The target was a bacterial DinB-like domain-containing protein. The site lay across several of its helices and the adjoining loops, a surface that mixed aromatic rings with charged and polar side chains.

Target sequence: MPRPVAAEYAPYYGRYIDKVPDGDLLRTLEDQGRETQAVLAGLSEAKALHRYAPGTWSVKEVIGHVTDTERVFSYRALRFARGDAIALPGFDENAWVPAGSFDARSLKDLAAELDVVRRATIALFRGLDAAALARRGTASDNAVSVRAIAWIIAGHERHHVALLHERYKV

The binder was a nanobody of 117 residues, which started as: QLQLVESGGGLVQAGGSLRLSCTASGSSYDMGWFRQGPGKEREFVAVIELNGGTTYYVDSVKGRFTISRDNAKNTLYLQMNSLKSEDTAVYYCAAGGSDGLLGLYYWGKGTRVTVSS

Computed backbone of the complex, before any changes:
Amino acid sequence: MPRPVAAEYAPYYGRYIDKVPDGDLLRTLEDQGRETQAVLAGLSEAKALHRYAPGTWSVKEVIGHVTDTERVFSYRALRFARGDAIALPGFDENAWVPAGSFDARSLKDLAAELDVVRRATIALFRGLDAAALARRGTASDNAVSVRAIAWIIAGHERHHVALLHERYKV
Amino acid sequence: QLQLVESGGGLVQAGGSLRLSCTASGSSYDMGWFRQGPGKEREFVAVIELNGGTTYYVDSVKGRFTISRDNAKNTLYLQMNSLKSEDTAVYYCAAGGSDGLLGLYYWGKGTRVTVSS
């Protein structure tokens, strides 16, 4: 699955797509999934509840957000890949993250959910042909290709895992 | 319901500078600037993330514009230097999720910037 060209997504998404290395995206998603799982397996529950400053998310909330985001983007990819052109809404993670009650769940449970979601994401994109990957739809008033969505999923996780390393010192 | 109010727009000579401000009624969002030039569609300018404070800019403004935020004041800034006539636009403050998934859900009314030659 080749890197999308700039016309396939709003420039705003470049902040995620630019973080993804060239190569086979499905392999990247598999490798990132294993790397993220390794990071999470090394954390105690106390570290998983850590916030690097007042008002920021815990590590658990970051992981819950990554999982929620992957589900939303996979749903968009599914709709657009099937040729469904109905404009899709955005979502407010500042409302969703508290509503998810992620701190009340074990990190092991949250990591397991992410793994299941990642496997479903890979299966979805592996089942798409070149025509489906090129299809475009509108979400939150932005046109985006199915291919670009896959790259955004990868880049979004890389962005948040980098945040865990840099700010949370994980 | 987040409220966003922009200020600091005006008329400026090419090569000059302006600083835009946007005051938000809440603080738990990524924030960014968009602009709409005469007869053009609204375009992305810059975003600054809540978590980590990472910034991203459209290529046409890199090196000239700086986005920043003061979380204690719930205020977003855009410092615009070396202004060009093509920077003439209504500049909108926007706020949304940390992933930018579409969703700069809240928009200000905009502040007009006119760059004269």

All structures and binding effects described here were computed, and none was measured. Residues are numbered sequentially along each chain, without an antibody numbering scheme.

In the starting model, the binder's CDR1 loop met target N94, while CDR2 and its flanking strands lay against target R15, D18, Y52, H159 and R167. CDR3 reached from target Y12 and Y13 to the segment from G90 to E93.

The first round changed L to G at position 50, in CDR2, and computed binding went up sharply. The leucine had only grazed target Y52, and the glycine had no lasting partner. Elsewhere, binder D99 gained a hydrogen bond to the backbone of target F91, while binder Y105 stopped resting on target G90 and F91. Glycine may have let the loop relax and the binder settle differently. This became the best design so far.

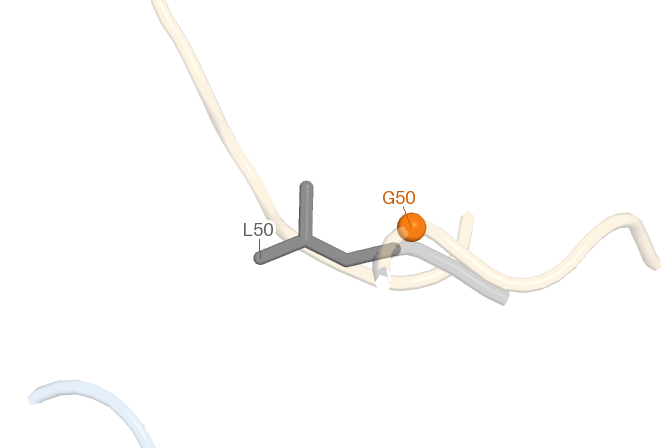
L to G at position 50, with no target residue near enough to draw; close-ups show the old side chain in gray, the new in orange and target residues in blue. These views use one predicted model apiece and draw its polar contacts as dashes; the text goes by what most predictions agree on, which may be fewer bonds.

With T to I at position 54, also in CDR2, computed binding went far down. Neither residue held a steady contact, but binder V47 lost its packing against target Y12, as did binder L102 against target N142. The local contacts did not explain these distant losses. Threonine stayed.

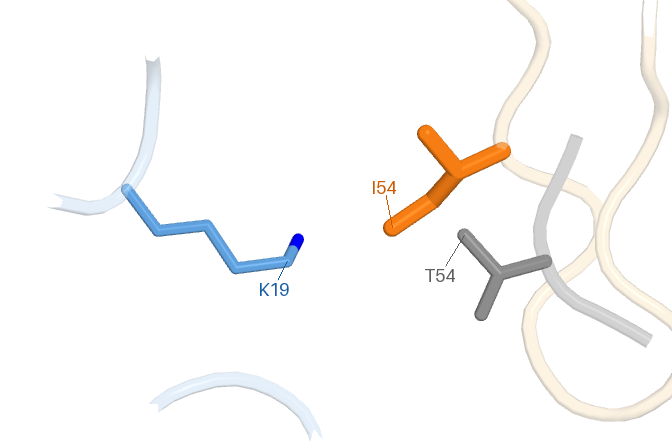
T to I at position 54, shown with target K19.

Round three paired E to P at position 49 with G to S at position 53, and computed binding dropped steeply. Binder E49 had made a salt bridge with target R15 and a hydrogen bond to target H159, whereas G53 had merely brushed target R167. The variant could not be placed reliably. Losing the carboxylate was a plausible cause, though either change could have distorted CDR2. Neither was kept.

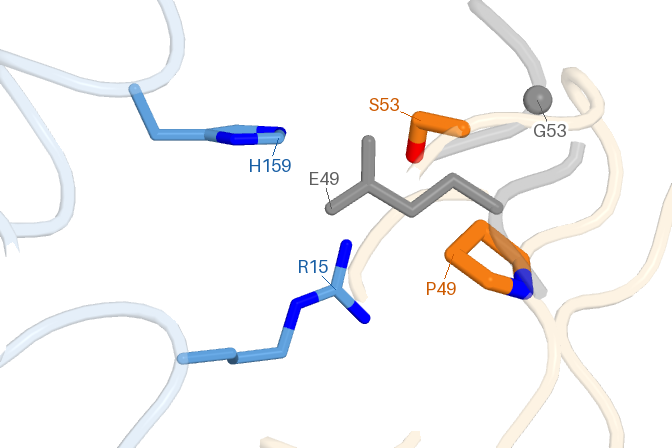
E to P at position 49 and G to S at position 53, with target R15 and H159.

Changing Y to H at position 29, in CDR1, sent computed binding down. The tyrosine had hydrogen-bonded to target D92 and leaned on target N94. Histidine kept only a glancing contact with N94, probably because it was too short to serve both partners, and tyrosine was retained.

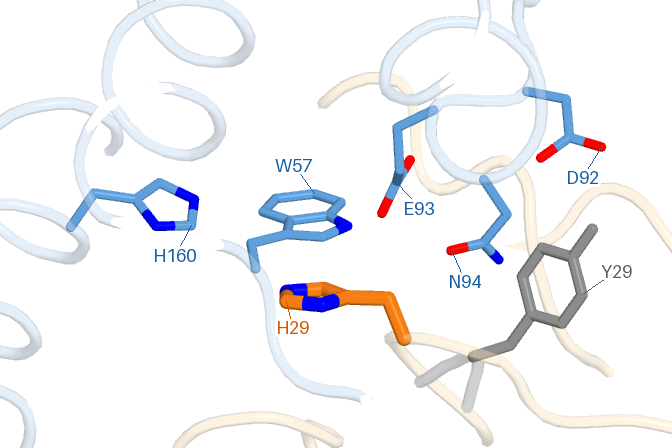
Y to H at position 29, with target D92, E93 and N94.

Next came N to W at position 51 together with D to Q at position 99. Computed binding fell a long way, and no dependable pose emerged. Binder N51 had lain against target Y52 and hydrogen-bonded to it. In CDR3, D99 had formed a salt bridge with target R76 and hydrogen bonds to target S140 and the F91 backbone. Added bulk at one site or lost charge at the other could have been responsible, and both changes were discarded.

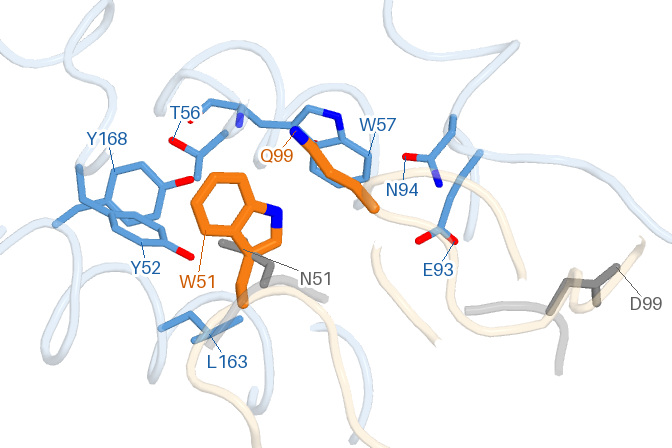
N to W at position 51 and D to Q at position 99, laid onto the earlier pose, with target Y52, W57, E93 and N94.

Round six changed D to Y at position 99 and L to F at position 101, and computed binding went down sharply. The pair removed the charge facing target R76 and enlarged the residue that had rested on target Y12. CDR3 may have had no room for the rings, but the variant's placement was too uncertain to show this. The best design so far stood.

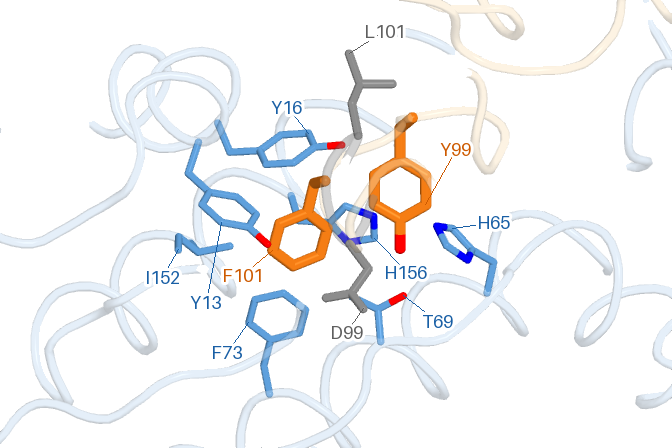
D to Y at position 99 and L to F at position 101, laid onto the earlier pose, with target Y13, Y16, H65 and F73.

G to R at position 52 brought a large fall in computed binding. The backbone of this CDR2 glycine had hydrogen-bonded to target Y52 and R167. The arginine variant found no convincing pose and was set aside. A long, positive side chain probably suited neither so close an approach nor the neighbourhood of another arginine.

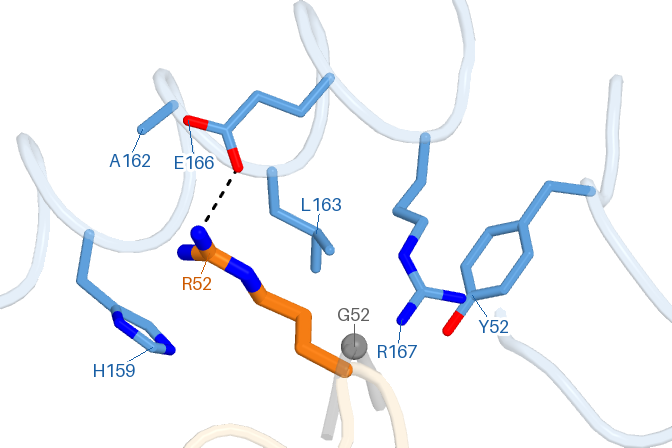
G to R at position 52, with target Y52, E166 and R167.

After V to M at position 47, in the strand leading into CDR2, computed binding went far down. Valine had sat against target Y12, and with methionine the complex could not be modelled with confidence. The space beside that ring seemed to favor a compact side chain, and valine remained.

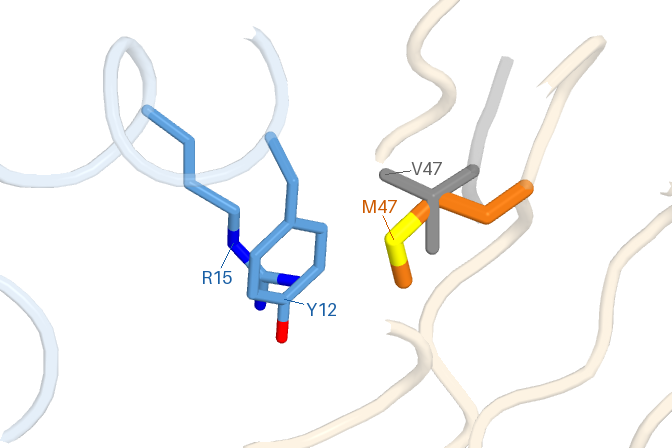
V to M at position 47, with target Y12 and R15.

Round nine combined S to I at position 98 with L to H at position 102, both in CDR3, and computed binding dropped heavily. Serine had hydrogen-bonded to target H65, E93 and H156, whereas isoleucine, lacking a hydroxyl, lay against target W57 and H160. At position 102, packing against target N142 gave way to packing and hydrogen bonding with target Y13 and S140. The whole binder shifted, and its G52 lost the bonds to target Y52 and R167. The new contacts apparently did not repay those losses, and the pair was dropped.

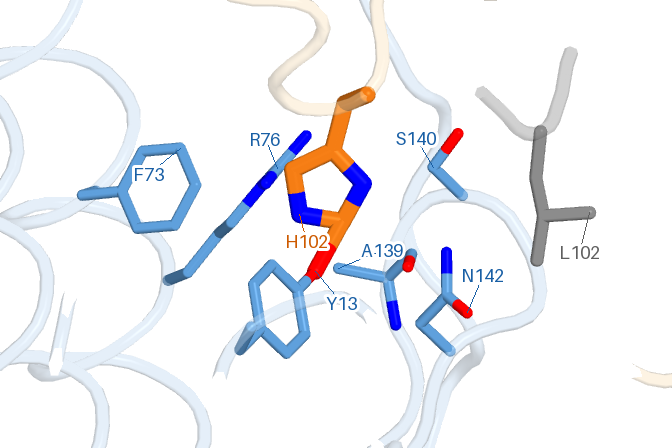
L to H at position 102, with the old binder laid onto the new pose, beside target Y13, S140 and N142.

When L to I at position 101 was joined by G to F at position 103, computed binding went down steeply. Binder L101 had covered part of target Y12, and G103 had just reached target D141. Branching near the backbone or a ring in place of glycine might have upset CDR3, but without a trustworthy pose the cause remained open. Neither change was carried forward.

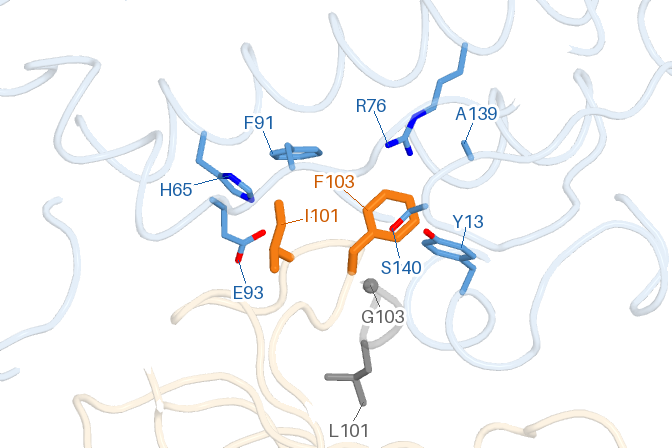
L to I at position 101 and G to F at position 103, laid onto the earlier pose, with target Y13, R76, F91 and S140.

Round eleven changed G to H at position 100, and computed binding went down. Glycine had skimmed target Y12 and Y13. Histidine packed against Y12, and binder E49 gained packing with target H159, so the contacts did not account for the decline. The loop may have needed the flexibility of glycine, which stayed.

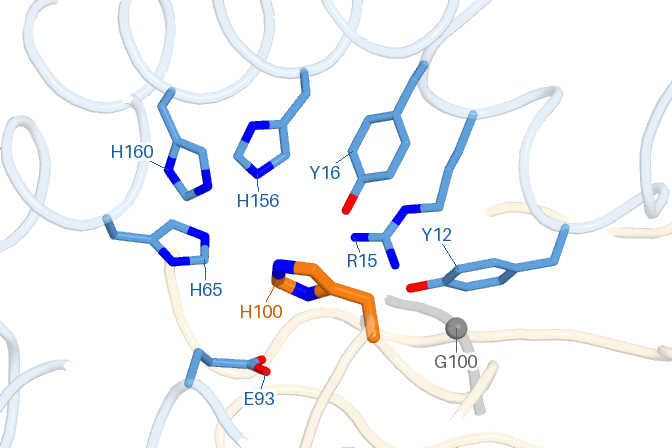
G to H at position 100, with target Y12, R15 and Y16.

G to S at position 97 came with L to A at position 104, and computed binding went up. The glycine backbone had bonded to target Y12. Serine instead hydrogen-bonded to the backbone of target F91 and lay against target D92, while the backbone of binder S98 took over the bond to Y12. Position 104 had no regular partner before or after. The contacts pointed toward serine, but the two CDR3 changes were not tested apart. Both entered the best design so far.

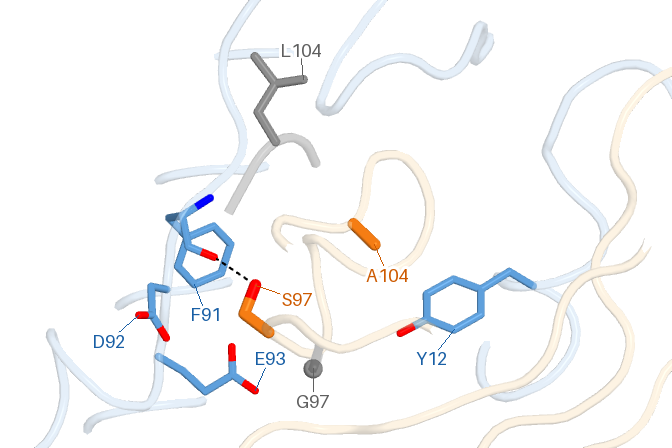
G to S at position 97 and L to A at position 104, with target Y12, F91, D92 and E93.

With Y to R at position 56, just beyond CDR2, computed binding fell sharply. The tyrosine had lain over target G14 and R15 and hydrogen-bonded to target D18. Arginine might have paired with D18, but it also removed the ring and would have put positive charge near R15. The variant had no reliable pose and was not kept.

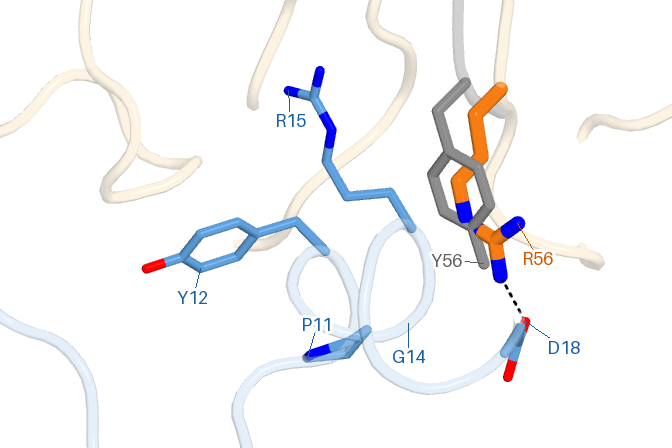
Y to R at position 56, with target G14, R15 and D18.

Round fourteen tried N to W at position 51 with Y to Q at position 56, and computed binding went far down. By then binder N51 rested on target W57 and bonded to its backbone, a fit that tryptophan could have crowded. Glutamine, for its part, offered no flat ring to cover target G14 and R15. No credible pose was available to separate these explanations, and both changes were rejected.

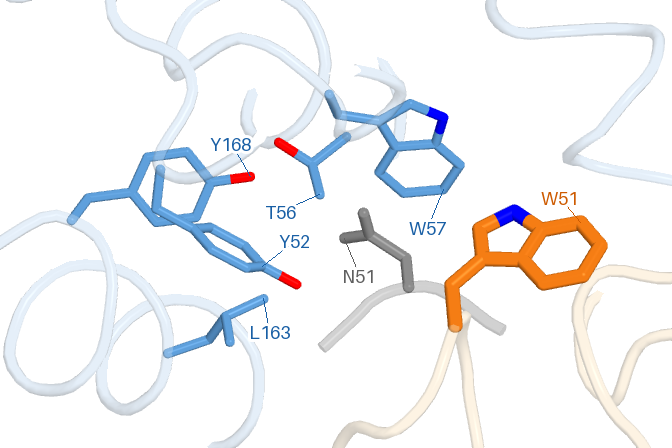
N to W at position 51, laid onto the earlier pose, with target Y52, W57 and Y168.

D to S at position 99, made alone, drove computed binding down by a wide margin. Aspartate had held the salt bridge to target R76, along with hydrogen bonds to target Y13, S140 and the F91 backbone. Serine kept only the packing against F91. A small polar group thus appeared to be no substitute for the carboxylate, and aspartate was retained.

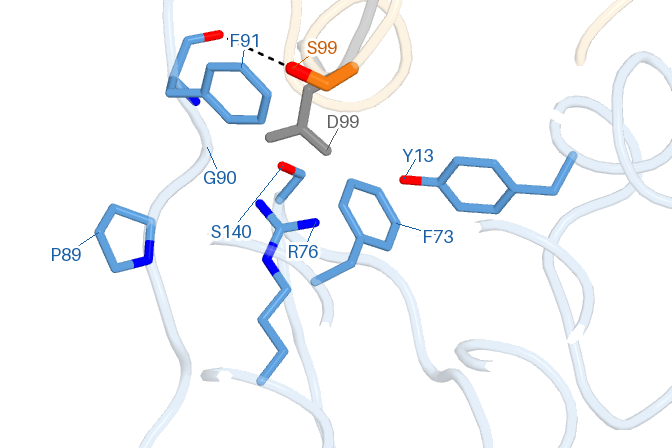
D to S at position 99, with target Y13, R76, F91 and S140.

Round sixteen changed Y to K at position 105, near the end of CDR3, and computed binding rose. Tyrosine had bonded to the backbone of target F91 and D92 and leaned on D92, yet lysine made no persistent contact. Binder S97 traded its earlier contacts for a hydrogen bond to target D92 and a backbone pairing with target E93. Binder S28 gained a backbone bond to target N94, while binder S98 lost its bond to target Y12. Removing the ring may have let these residues settle better, and lysine's charge may have suited the acidic patch. The change was carried forward.

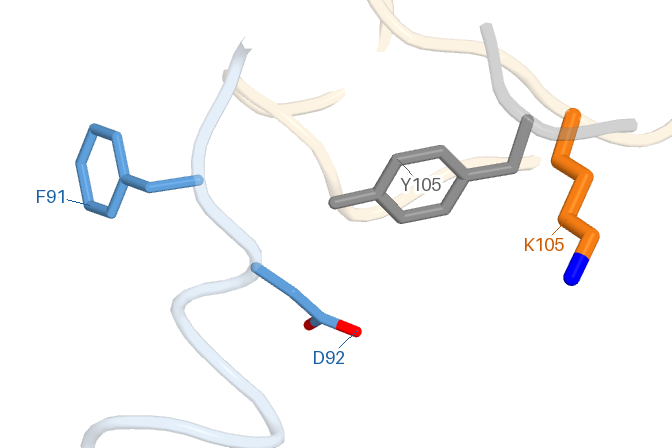
Y to K at position 105, with target F91 and D92.

S to T at position 28, in CDR1, left computed binding about level. The backbone hydrogen bond to target N94 disappeared without replacement, which suggested that it had contributed little. The best design so far kept its serine.

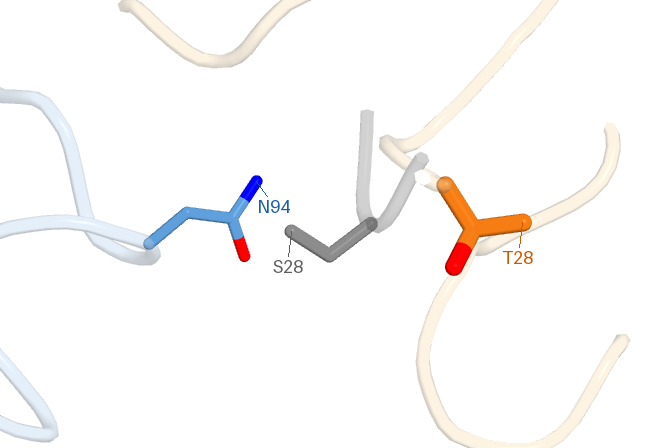
S to T at position 28, with target N94.

Changing N to E at position 51 took computed binding down. Asparagine had hydrogen-bonded to target Y168 and the backbone of target W57. Glutamate kept only the packing against W57, although binder S98 gained a bond to the target F91 backbone. Being longer, charged and unable to donate a hydrogen bond, the glutamate side chain probably fitted less well, and asparagine stayed.

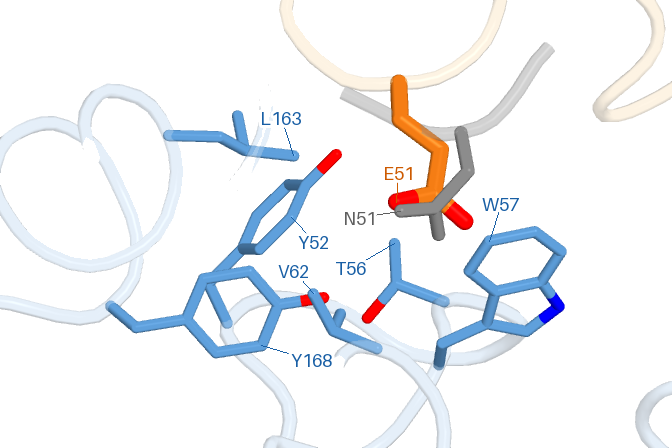
N to E at position 51, with target Y52, W57 and Y168.

The best design overall was that of round sixteen, with computed binding far above the start. It carried L to G at position 50, G to S at position 97, L to A at position 104 and Y to K at position 105.

Final sequence: QLQLVESGGGLVQAGGSLRLSCTASGSSYDMGWFRQGPGKEREFVAVIEGNGGTTYYVDSVKGRFTISRDNAKNTLYLQMNSLKSEDTAVYYCAAGSSDGLLGAKYWGKGTRVTVSS

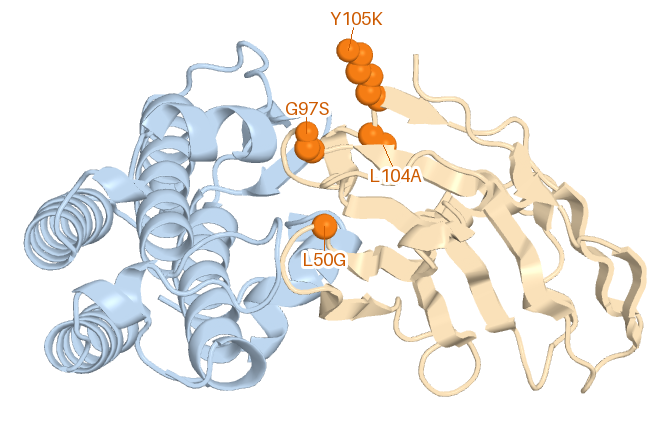
The whole final complex, with the target in pale blue, the binder in pale orange and the side chains that differ from the start as orange spheres.

Against this target, the predictions favored a binder that met exposed arginines with carboxylates. The clearest case was binder D99 opposite target R76, while binder E49 opposite target R15 was tested only in a paired change. They also favored tyrosine at binder position 56 over target G14 and R15, tyrosine at 29, and a short, neutral amide at 51 beside target W57 and Y168. Target Y12 and Y13 formed a hydrophobic patch, met by a compact valine at binder position 47, leucines at 101 and 102, and the untested F44.

Around these anchors, the predictions preferred small binder residues: glycine at 50, 52 and 100 and, on the evidence of paired changes, serine at 97 and 98 and alanine at 104. Lysine was preferred to tyrosine at 105, and threonine to isoleucine at 54. They disfavored removing the acidic anchors, placing arginine at 52 or 56 near the target's own arginines, and adding bulk at position 47 or in the middle of CDR2 and CDR3.